# A minibinder against the NUDIX hydrolase YjhB

The starting design is a helical minibinder of 63 residues, set against YjhB, a NUDIX-family ADP-ribose pyrophosphatase from Clostridiaceae.

Target sequence: MKNSNFIGVGGLLYYNNGYLLVRHSYGEYNNMWIIPGGHVNSGEHLHKAVEREVYEETGVSTTATNIVAVRSRQRSTKSLDCYIVFLLTYNCGNPTSDGFENSAVEFFTYKEVVRMENIIPLTKILIQQHHESKLNNLQKVTSQEPYTNDNSKLTLYL

Starting binder: DDLEEMARVARELIRQGSDNASELFRLFRRYRRNGGDRDNPTFRALLRFARRLGDDFLRRIFQ

Structure prediction before any mutation:
């Protein structure tokens, strides 16, 4: 059994009039479209985790710039699940399925997303909020702070 | 070989109680790139194990 707390990350990429989604290919969520994402490895910064997971699942290289959602869920009195969604910018790469976790990787326009039946509700909500310019965001602070000399170990979003 | 490394990673995940199958999926992709047989029984068992872990992850996120 995993110990108490869990952190997962997801990436919201809007590029060339489309949102990047993956179609999950097994288990309870088989054939559901979701934003790409996954686990945070031991000692890994959250933004690096989402960039890595998106690349592994989709072949698309991205930069995580802002946090746009945090969802926490108490699974039990001793267990909390935290899911953090980053806004991404596109660097390069063409969508390519990983062949194991997903069966398809595609960009969908907003109009296509609205008509989707097989899409995870949170994913659809995030896209609707983004389309309506209603997503708040926390921007990664890039300036050095006077009390820390090592920004490689600290990330702050304001 | 790739199958032995996959089995080693799977045993470590079991020992740790971890549901983080990211390394297994990376190894599956390498196995296939190297011409590995997708119908190999050991590979398929390891793939089923990794997918069960991935399904657990999504239930934590979406349930």
């Amino acid at each position: 059994m995993k110990n108490s707390n869990f952190i997962g990350v997801g990436g919201l990429l809007y590029y060339n009039n489309g949102y990047l989604l993956v179609r999950h290919s097994y288990g309870e969520y088989n054939n559901m479209w979701i934003i790409p994402g996954g686990h945070v490895n031991s000692g890994e910064h959250l933004h690096k985790a989402v960039e890595r997971e998106v690349y592994e699942e989709t072949g698309v290289s991205t930069t995580a710039t802002n946090i746009v959602a945090v969802r926490s869920r108490q699974r039990s009195t001793k267990s909390l699940d935290c899911y953090i969604v980053f806004l991404l910018t596109y660097n390069c790469g063409n969508p390519t399925s990983d062949g194991f976790e997903n069966s398809a990787v595609e960009f969908f326009t907003y109009k296509e997303v609205v008509r989707m039946e097989n899409i995870i509700p949170l994913t659809k909500i995030l896209i609707q909020q983004h389309h309506e310019s209603k997503l708040n965001n926390l921007q990664k602070v890039t300036s050095q702070e006077p009390y820390t000399n090592d920004n490689s170990k600290l990330t702050l979003y304001l | 070989d790739d199958l032995e490394e996959m089995a080693r990673v799977a045993r470590e995940l079991i020992r740790q109680g971890s549901d983080n199958a990211s390394e297994l999926f990376r190894l599956f992709r390498r196995y296939r790139r190297n011409g590995g047989d997708r119908d190999n029984p050991t590979f398929r068992a390891l793939l089923r194990f990794a997918r069960r872990l991935g399904d657990d992850f999504l239930r934590r996120i979406f349930q």

The binder meets the target mainly through its second and third helices. Binder F25, F28, F43 and L47 gather around target F100, a loop residue, while binder R29 pairs with the neighboring target acids D98 and E101. The end of helix 3 runs past the target's Y26–Y29 loop and onto strands bearing target F6, R71, R73, D81 and Y83.

All structures here are computed models, and all binding outcomes are predictions rather than measurements. Each candidate is made from, and compared with, the best design so far, called the template.

## R32→K + R51→A

Binder R32, in helix 2, rests against target F100. Binder R51, in helix 3, touches target Y26 and hydrogen-bonds to the backbone of target F100. By prediction, the double variant may well bind less tightly than the template, and it is dropped.

K32 and A51 keep their packing partners, but alanine cannot supply the hydrogen bond. That loss is a plausible cause, although neither mutation is tested separately.

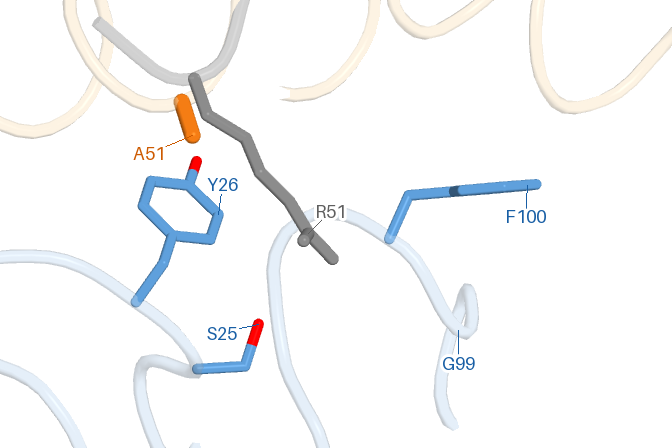
R51→A near target Y26 and F100, with the old side chain in gray, the new one in orange and target residues in blue. Each close-up shows one of several predicted models, with close polar atoms joined by dashes; the description keeps to bonds found in a majority of the models.

## S22→Q

Binder S22, in helix 2, hydrogen-bonds to target E53. Under S22→Q, the interface is expected to become neither stronger nor weaker, so serine stays.

The longer glutamine bonds to target R52 instead, apparently trading one polar contact for another of similar worth.

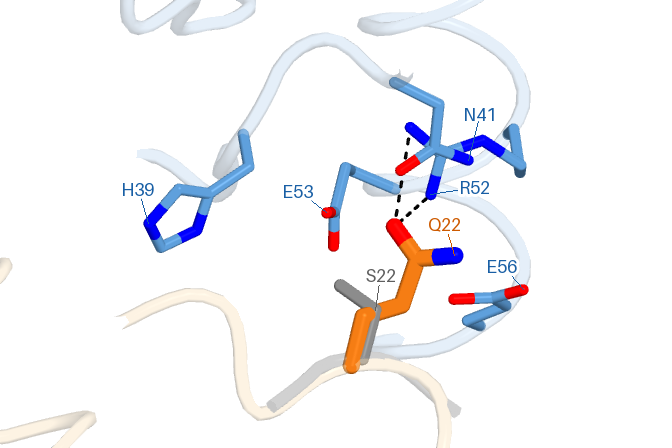
S22→Q beside target R52, E53 and E56.

## D39→S

Binder D39 lies in the loop between helices 2 and 3, without lasting contact with the target. Set against the template, the serine variant shows superior predicted binding and becomes the new template.

S39 also stays clear of the target, but binder R32 gains a hydrogen bond to the backbone of target D98. The effect seems indirect: the loop may settle differently, or one less negative charge may suit this acidic part of the target.

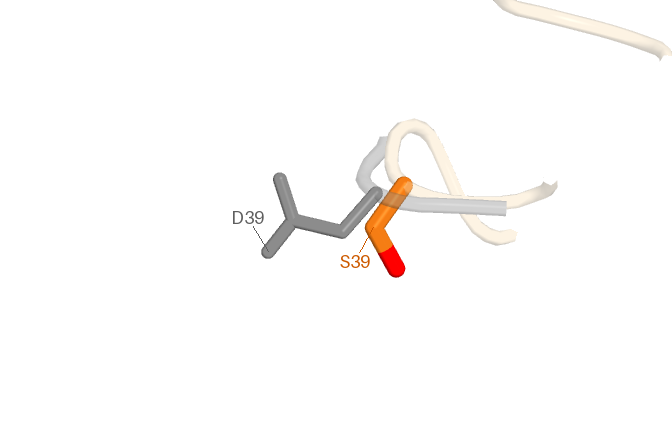
D39→S, with no target residue near enough to be drawn.

## D55→V

Binder D55, in helix 3, lies against target G27 and hydrogen-bonds to the backbone of target E28, close to that residue's negative charge. Introduced into this binder, D55→V is a predicted setback for binding and is not kept.

Valine touches target Y26, E28 and Y29, while binder F62 loses contact with target Y29. In this template, the new packing and relief of charge repulsion apparently fail to repay the lost interactions.

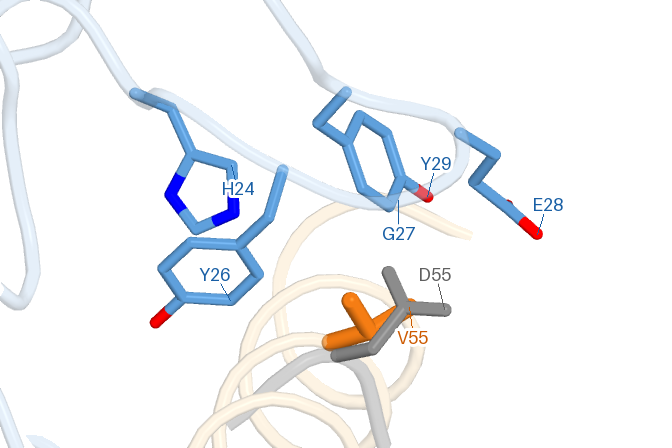
D55→V beside target Y26, G27, E28 and Y29.

## D55→A

The same aspartate, with its contacts to target G27 and E28, now becomes alanine. D55→A is computed to be strongly unfavorable for binding, and the template stands.

A55 reaches only target Y26. Like valine, it forfeits the hydrogen bond, but it offers less nonpolar surface in return, which may explain the larger penalty.

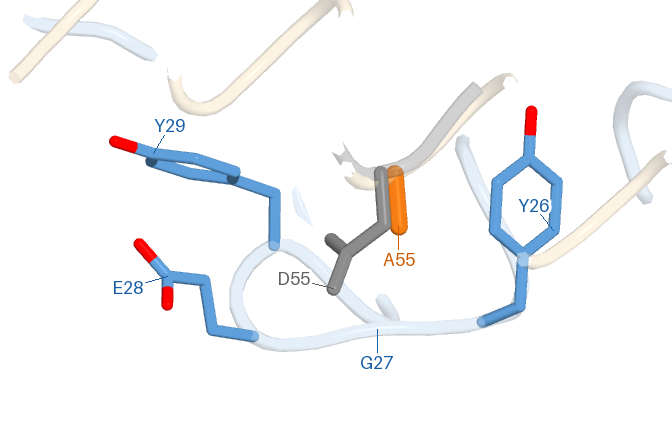
D55→A alongside target Y26 through Y29.

## R29→L + R32→Q

Both helix 2 arginines lean on target F100. Binder R29 also forms salt bridges with target E56, D98 and E101, and binder R32 bonds to the backbone of target D98. With both replaced, interaction with the target is predicted to be heavily disfavored, and the candidate is discarded.

The variant has no reliably modeled placement, so its contacts cannot be read. Removing positive charge from an acidic patch is a likely cause, though the share of each mutation is unknown.

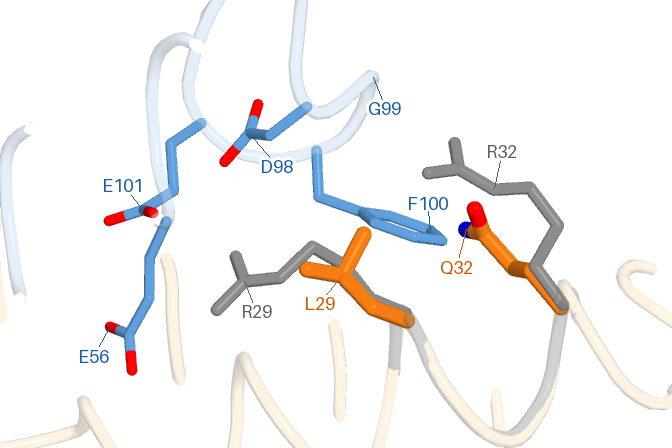
R29→L + R32→Q, superimposed on the template's pose, near target E56, D98, F100 and E101.

## G54→K

Binder G54, in helix 3, only grazes target Y26. Taken alone, G54→K may well tighten binding, according to the prediction, and it is carried forward.

The lysine lies along target Y26, hydrogen-bonds to the backbone of target G37 and forms salt bridges with target E57 and E101. Binder F62 and Q63 also gain contacts with target Y83 and R71, respectively. Lysine probably succeeds by spanning vacant space to deliver a positive charge between the acids. Replacing glycine may also steady the helix.

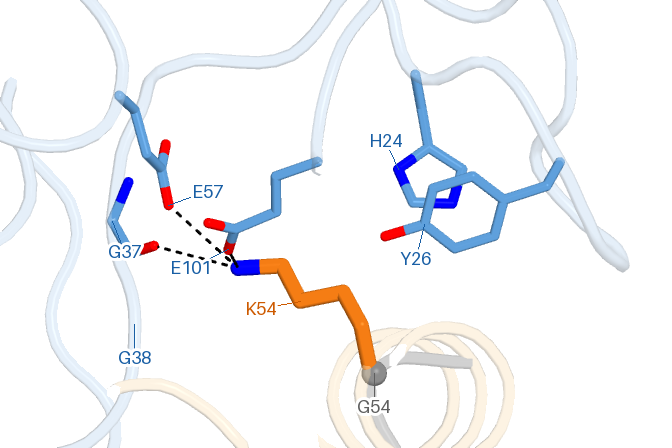
G54→K among target Y26, G37, E57 and E101.

## R38→T + D55→V

Binder R38 touches target F100 from a loop, while binder D55 still meets target G27 and E28. Under this pair, the modeled interface becomes neither stronger nor weaker, and neither mutation is adopted.

T38 maintains the contact with target F100, and V55 sits against target Y26. Valine's earlier penalty is not evident, but either T38 or the presence of K54 could account for that.

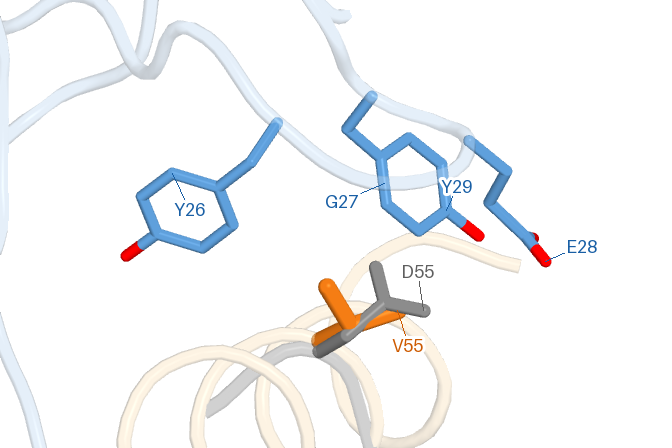
D55→V, from the pair with R38→T, near target Y26 through Y29.

## G17→Q + D55→V

Binder G17 is a loop residue with no persistent target partner, and binder D55 holds the backbone of target E28. Compared with the template, this candidate's predicted binding is indistinguishable, so the template is unchanged.

Q17 finds no partner either, and V55 touches target Y26 and Y29. A second neutral pairing suggests, without proving it, that the template containing K54 tolerates valine.

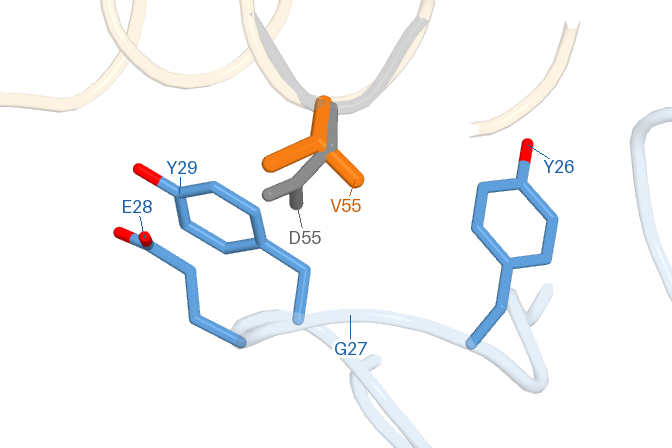
D55→V, from the pair with G17→Q, near target Y26 through Y29.

## F43→K

Binder F43, in helix 3, belongs to the cluster around target F100. Placed in this template, lysine is an expected setback for binding, and phenylalanine stays.

K43 scarcely reaches target F100, and binder R38 loses its contact there too. A flexible, charged side chain is probably a poor substitute for a ring in this nonpolar enclosure.

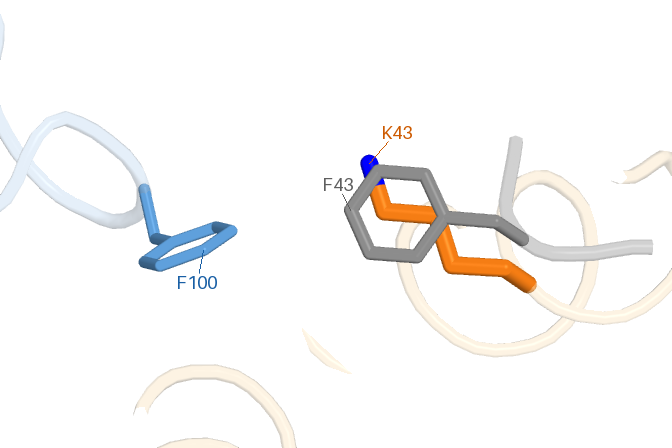
F43→K next to target F100.

## D55→V + I61→A

Binder D55 contacts target G27 and E28. Farther along helix 3, binder I61 touches target F6 and Y83, and its backbone bonds to target R71. Together, the mutations are predicted to be favorable for binding, and both enter the template.

V55 nestles against target Y26, E28 and Y29. A61 gives up target F6 but retains the other contacts. Binder F57 now reaches target G37 and binder R60 bonds to target S79, while binder F62 leaves target Y29. The smaller residue may let the helix seat differently, but I61→A is never tested alone, so the gain belongs to the pair.

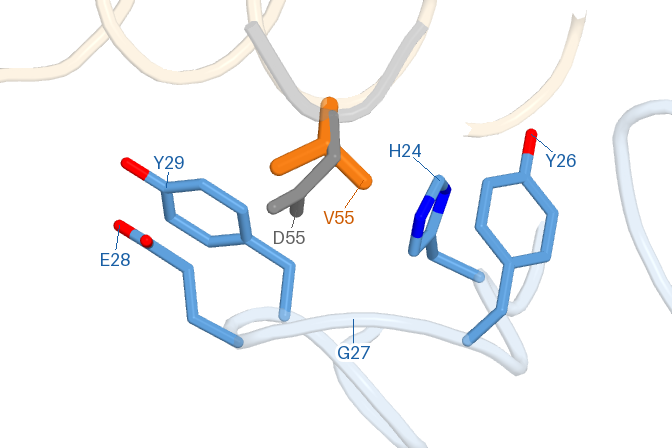
D55→V, from the pair with I61→A, near target H24, Y26, E28 and Y29.

## R59→K

Binder R59, in helix 3, lies against target E28 and Y29 and forms a salt bridge with the former. With lysine here, interaction with the target is expected to be unaffected, and arginine remains.

K59 reproduces these contacts, suggesting that either long, positive side chain can serve.

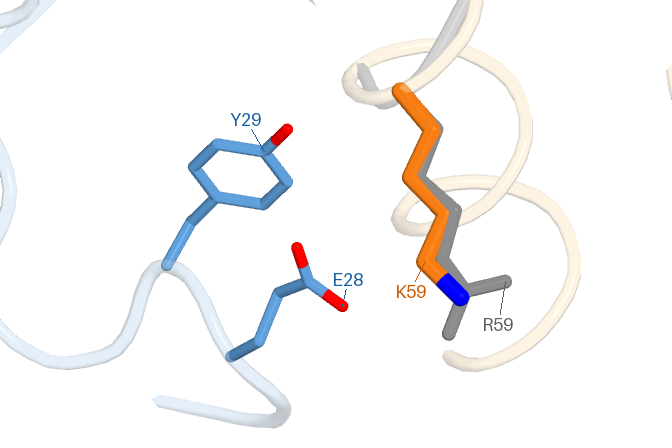
R59→K beside target E28 and Y29.

## Q63→N

The binder's C-terminal Q63 hydrogen-bonds to target E28 and Y29 and, through its backbone, to target R71 and R73. On its own, Q63→N may well leave modeled binding as tight as the template's, and it is not taken up.

Asparagine makes the same bonds, so an amide one carbon shorter seems sufficient.

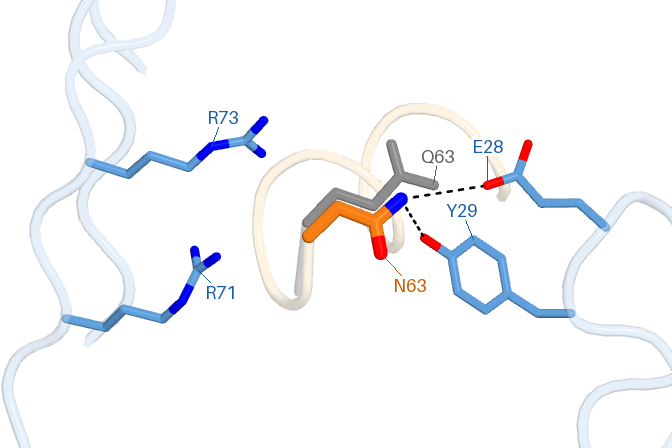
Q63→N among target E28, Y29, R71 and R73.

## R60→M

Binder R60, in helix 3, forms a salt bridge with target D81 and hydrogen-bonds to target S79 and the backbone of target S4. It also lies against target F6 and the like-charged R75. Under R60→M, the interface is predicted to become much weaker, so arginine is retained.

Methionine touches target F6, R73 and D81, and its backbone bonds to target R71 and R73. However, the arginine's polar network disappears, and binder Q63 loses its bonds to target E28 and Y29. A long nonpolar chain apparently cannot replace the charged group.

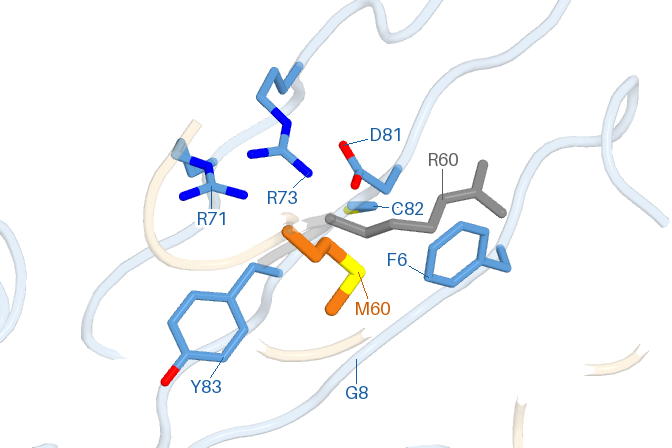
R60→M near target F6, R71, R73 and D81.

## Q16→D + F49→V

Binder Q16, in helix 1, just brushes target K2, and binder F49, in helix 3, has no stable target contact. Set against the template, the candidate's computed binding is inferior, and it is set aside.

Neither new residue engages the target, so the contacts do not explain the result. An effect on the binder's own fold is possible, since aspartate and valine are both relatively poor helix formers.

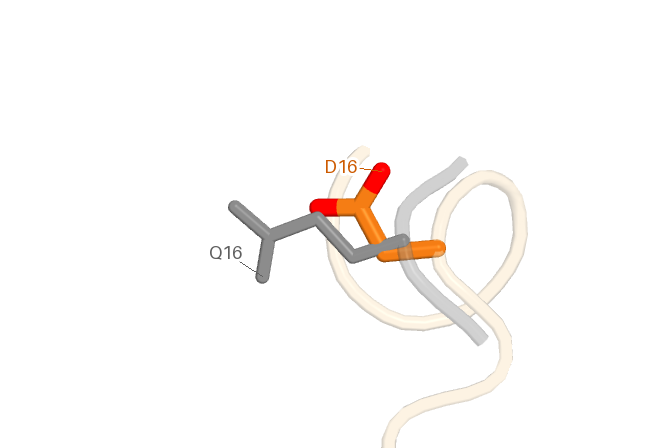
Q16→D, with no target residue within drawing range.

## L58→F

Binder L58, in helix 3, fits against target H24 and Y29. Introduced here, phenylalanine is a predicted setback for binding, and leucine stays.

F58 keeps both partners and adds target I34. Binder A61 gains target F6, but binder F62 loses target L122. The larger ring may displace its neighbors, so extra contacts need not mean a better fit.

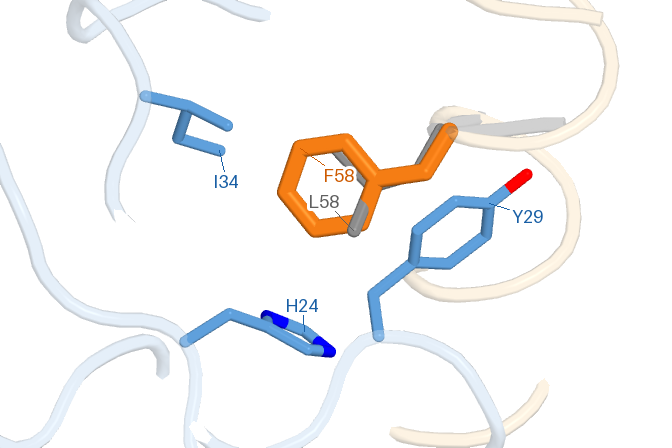
L58→F against target H24, Y29 and I34.

## F28→I

Binder F28, in helix 2, presses against target F100. F28→I is modeled as highly unfavorable for binding and is rejected.

Isoleucine still touches target F100, but binder R32, R38 and V55 lose contacts with target D98, F100 and Y29, respectively. The flat ring probably supports the surrounding cluster in a way that a shorter, branched chain cannot.

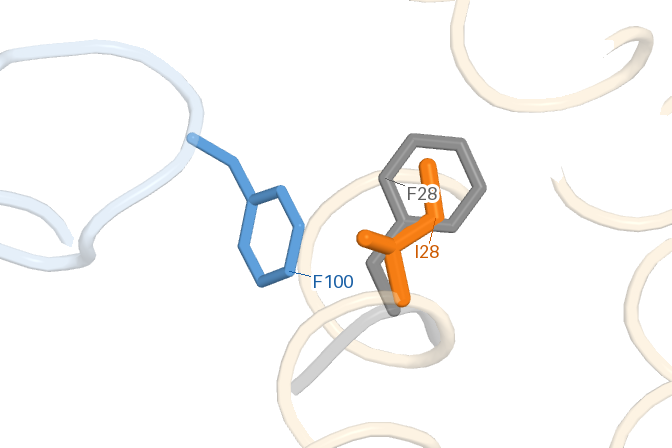
F28→I next to target F100.

## The resulting design

The best design carries D39→S + G54→K + D55→V + I61→A. Its predicted binding is far better than the starting design's, and its interface is modeled with confidence.

Final binder: DDLEEMARVARELIRQGSDNASELFRLFRRYRRNGGDRSNPTFRALLRFARRLKVDFLRRAFQ

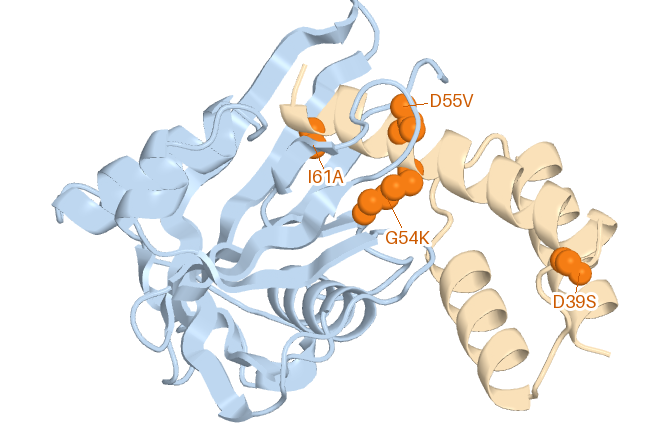
The whole final complex, with the target in pale blue, the binder in pale orange and side chains that differ from the start as orange spheres.

## What this target wants from a binder

The predictions favor a nonpolar enclosure for target F100, with aromatic rings at binder positions 28 and 43. They also favor long, positive side chains facing the target's acids: binder K54 at target E57 and E101, binder R60 at target D81, and the binder's R29 and R32, judged together, around target D98.

Along helix 3, fit appears to matter more than bulk. Leucine is preferred to phenylalanine at position 58, and valine at 55 is favored in combination with alanine at 61 when K54 is present. Away from the interface, serine is preferred to aspartate at binder position 39, while positions 22, 59 and 63 tolerate the polar substitutions tried.

The models argue against stripping the binder's charges from the acidic patches, replacing its rings at 28 or 43, or shrinking position 55 to alanine. They also caution against assuming that residues with no target contact are free to change.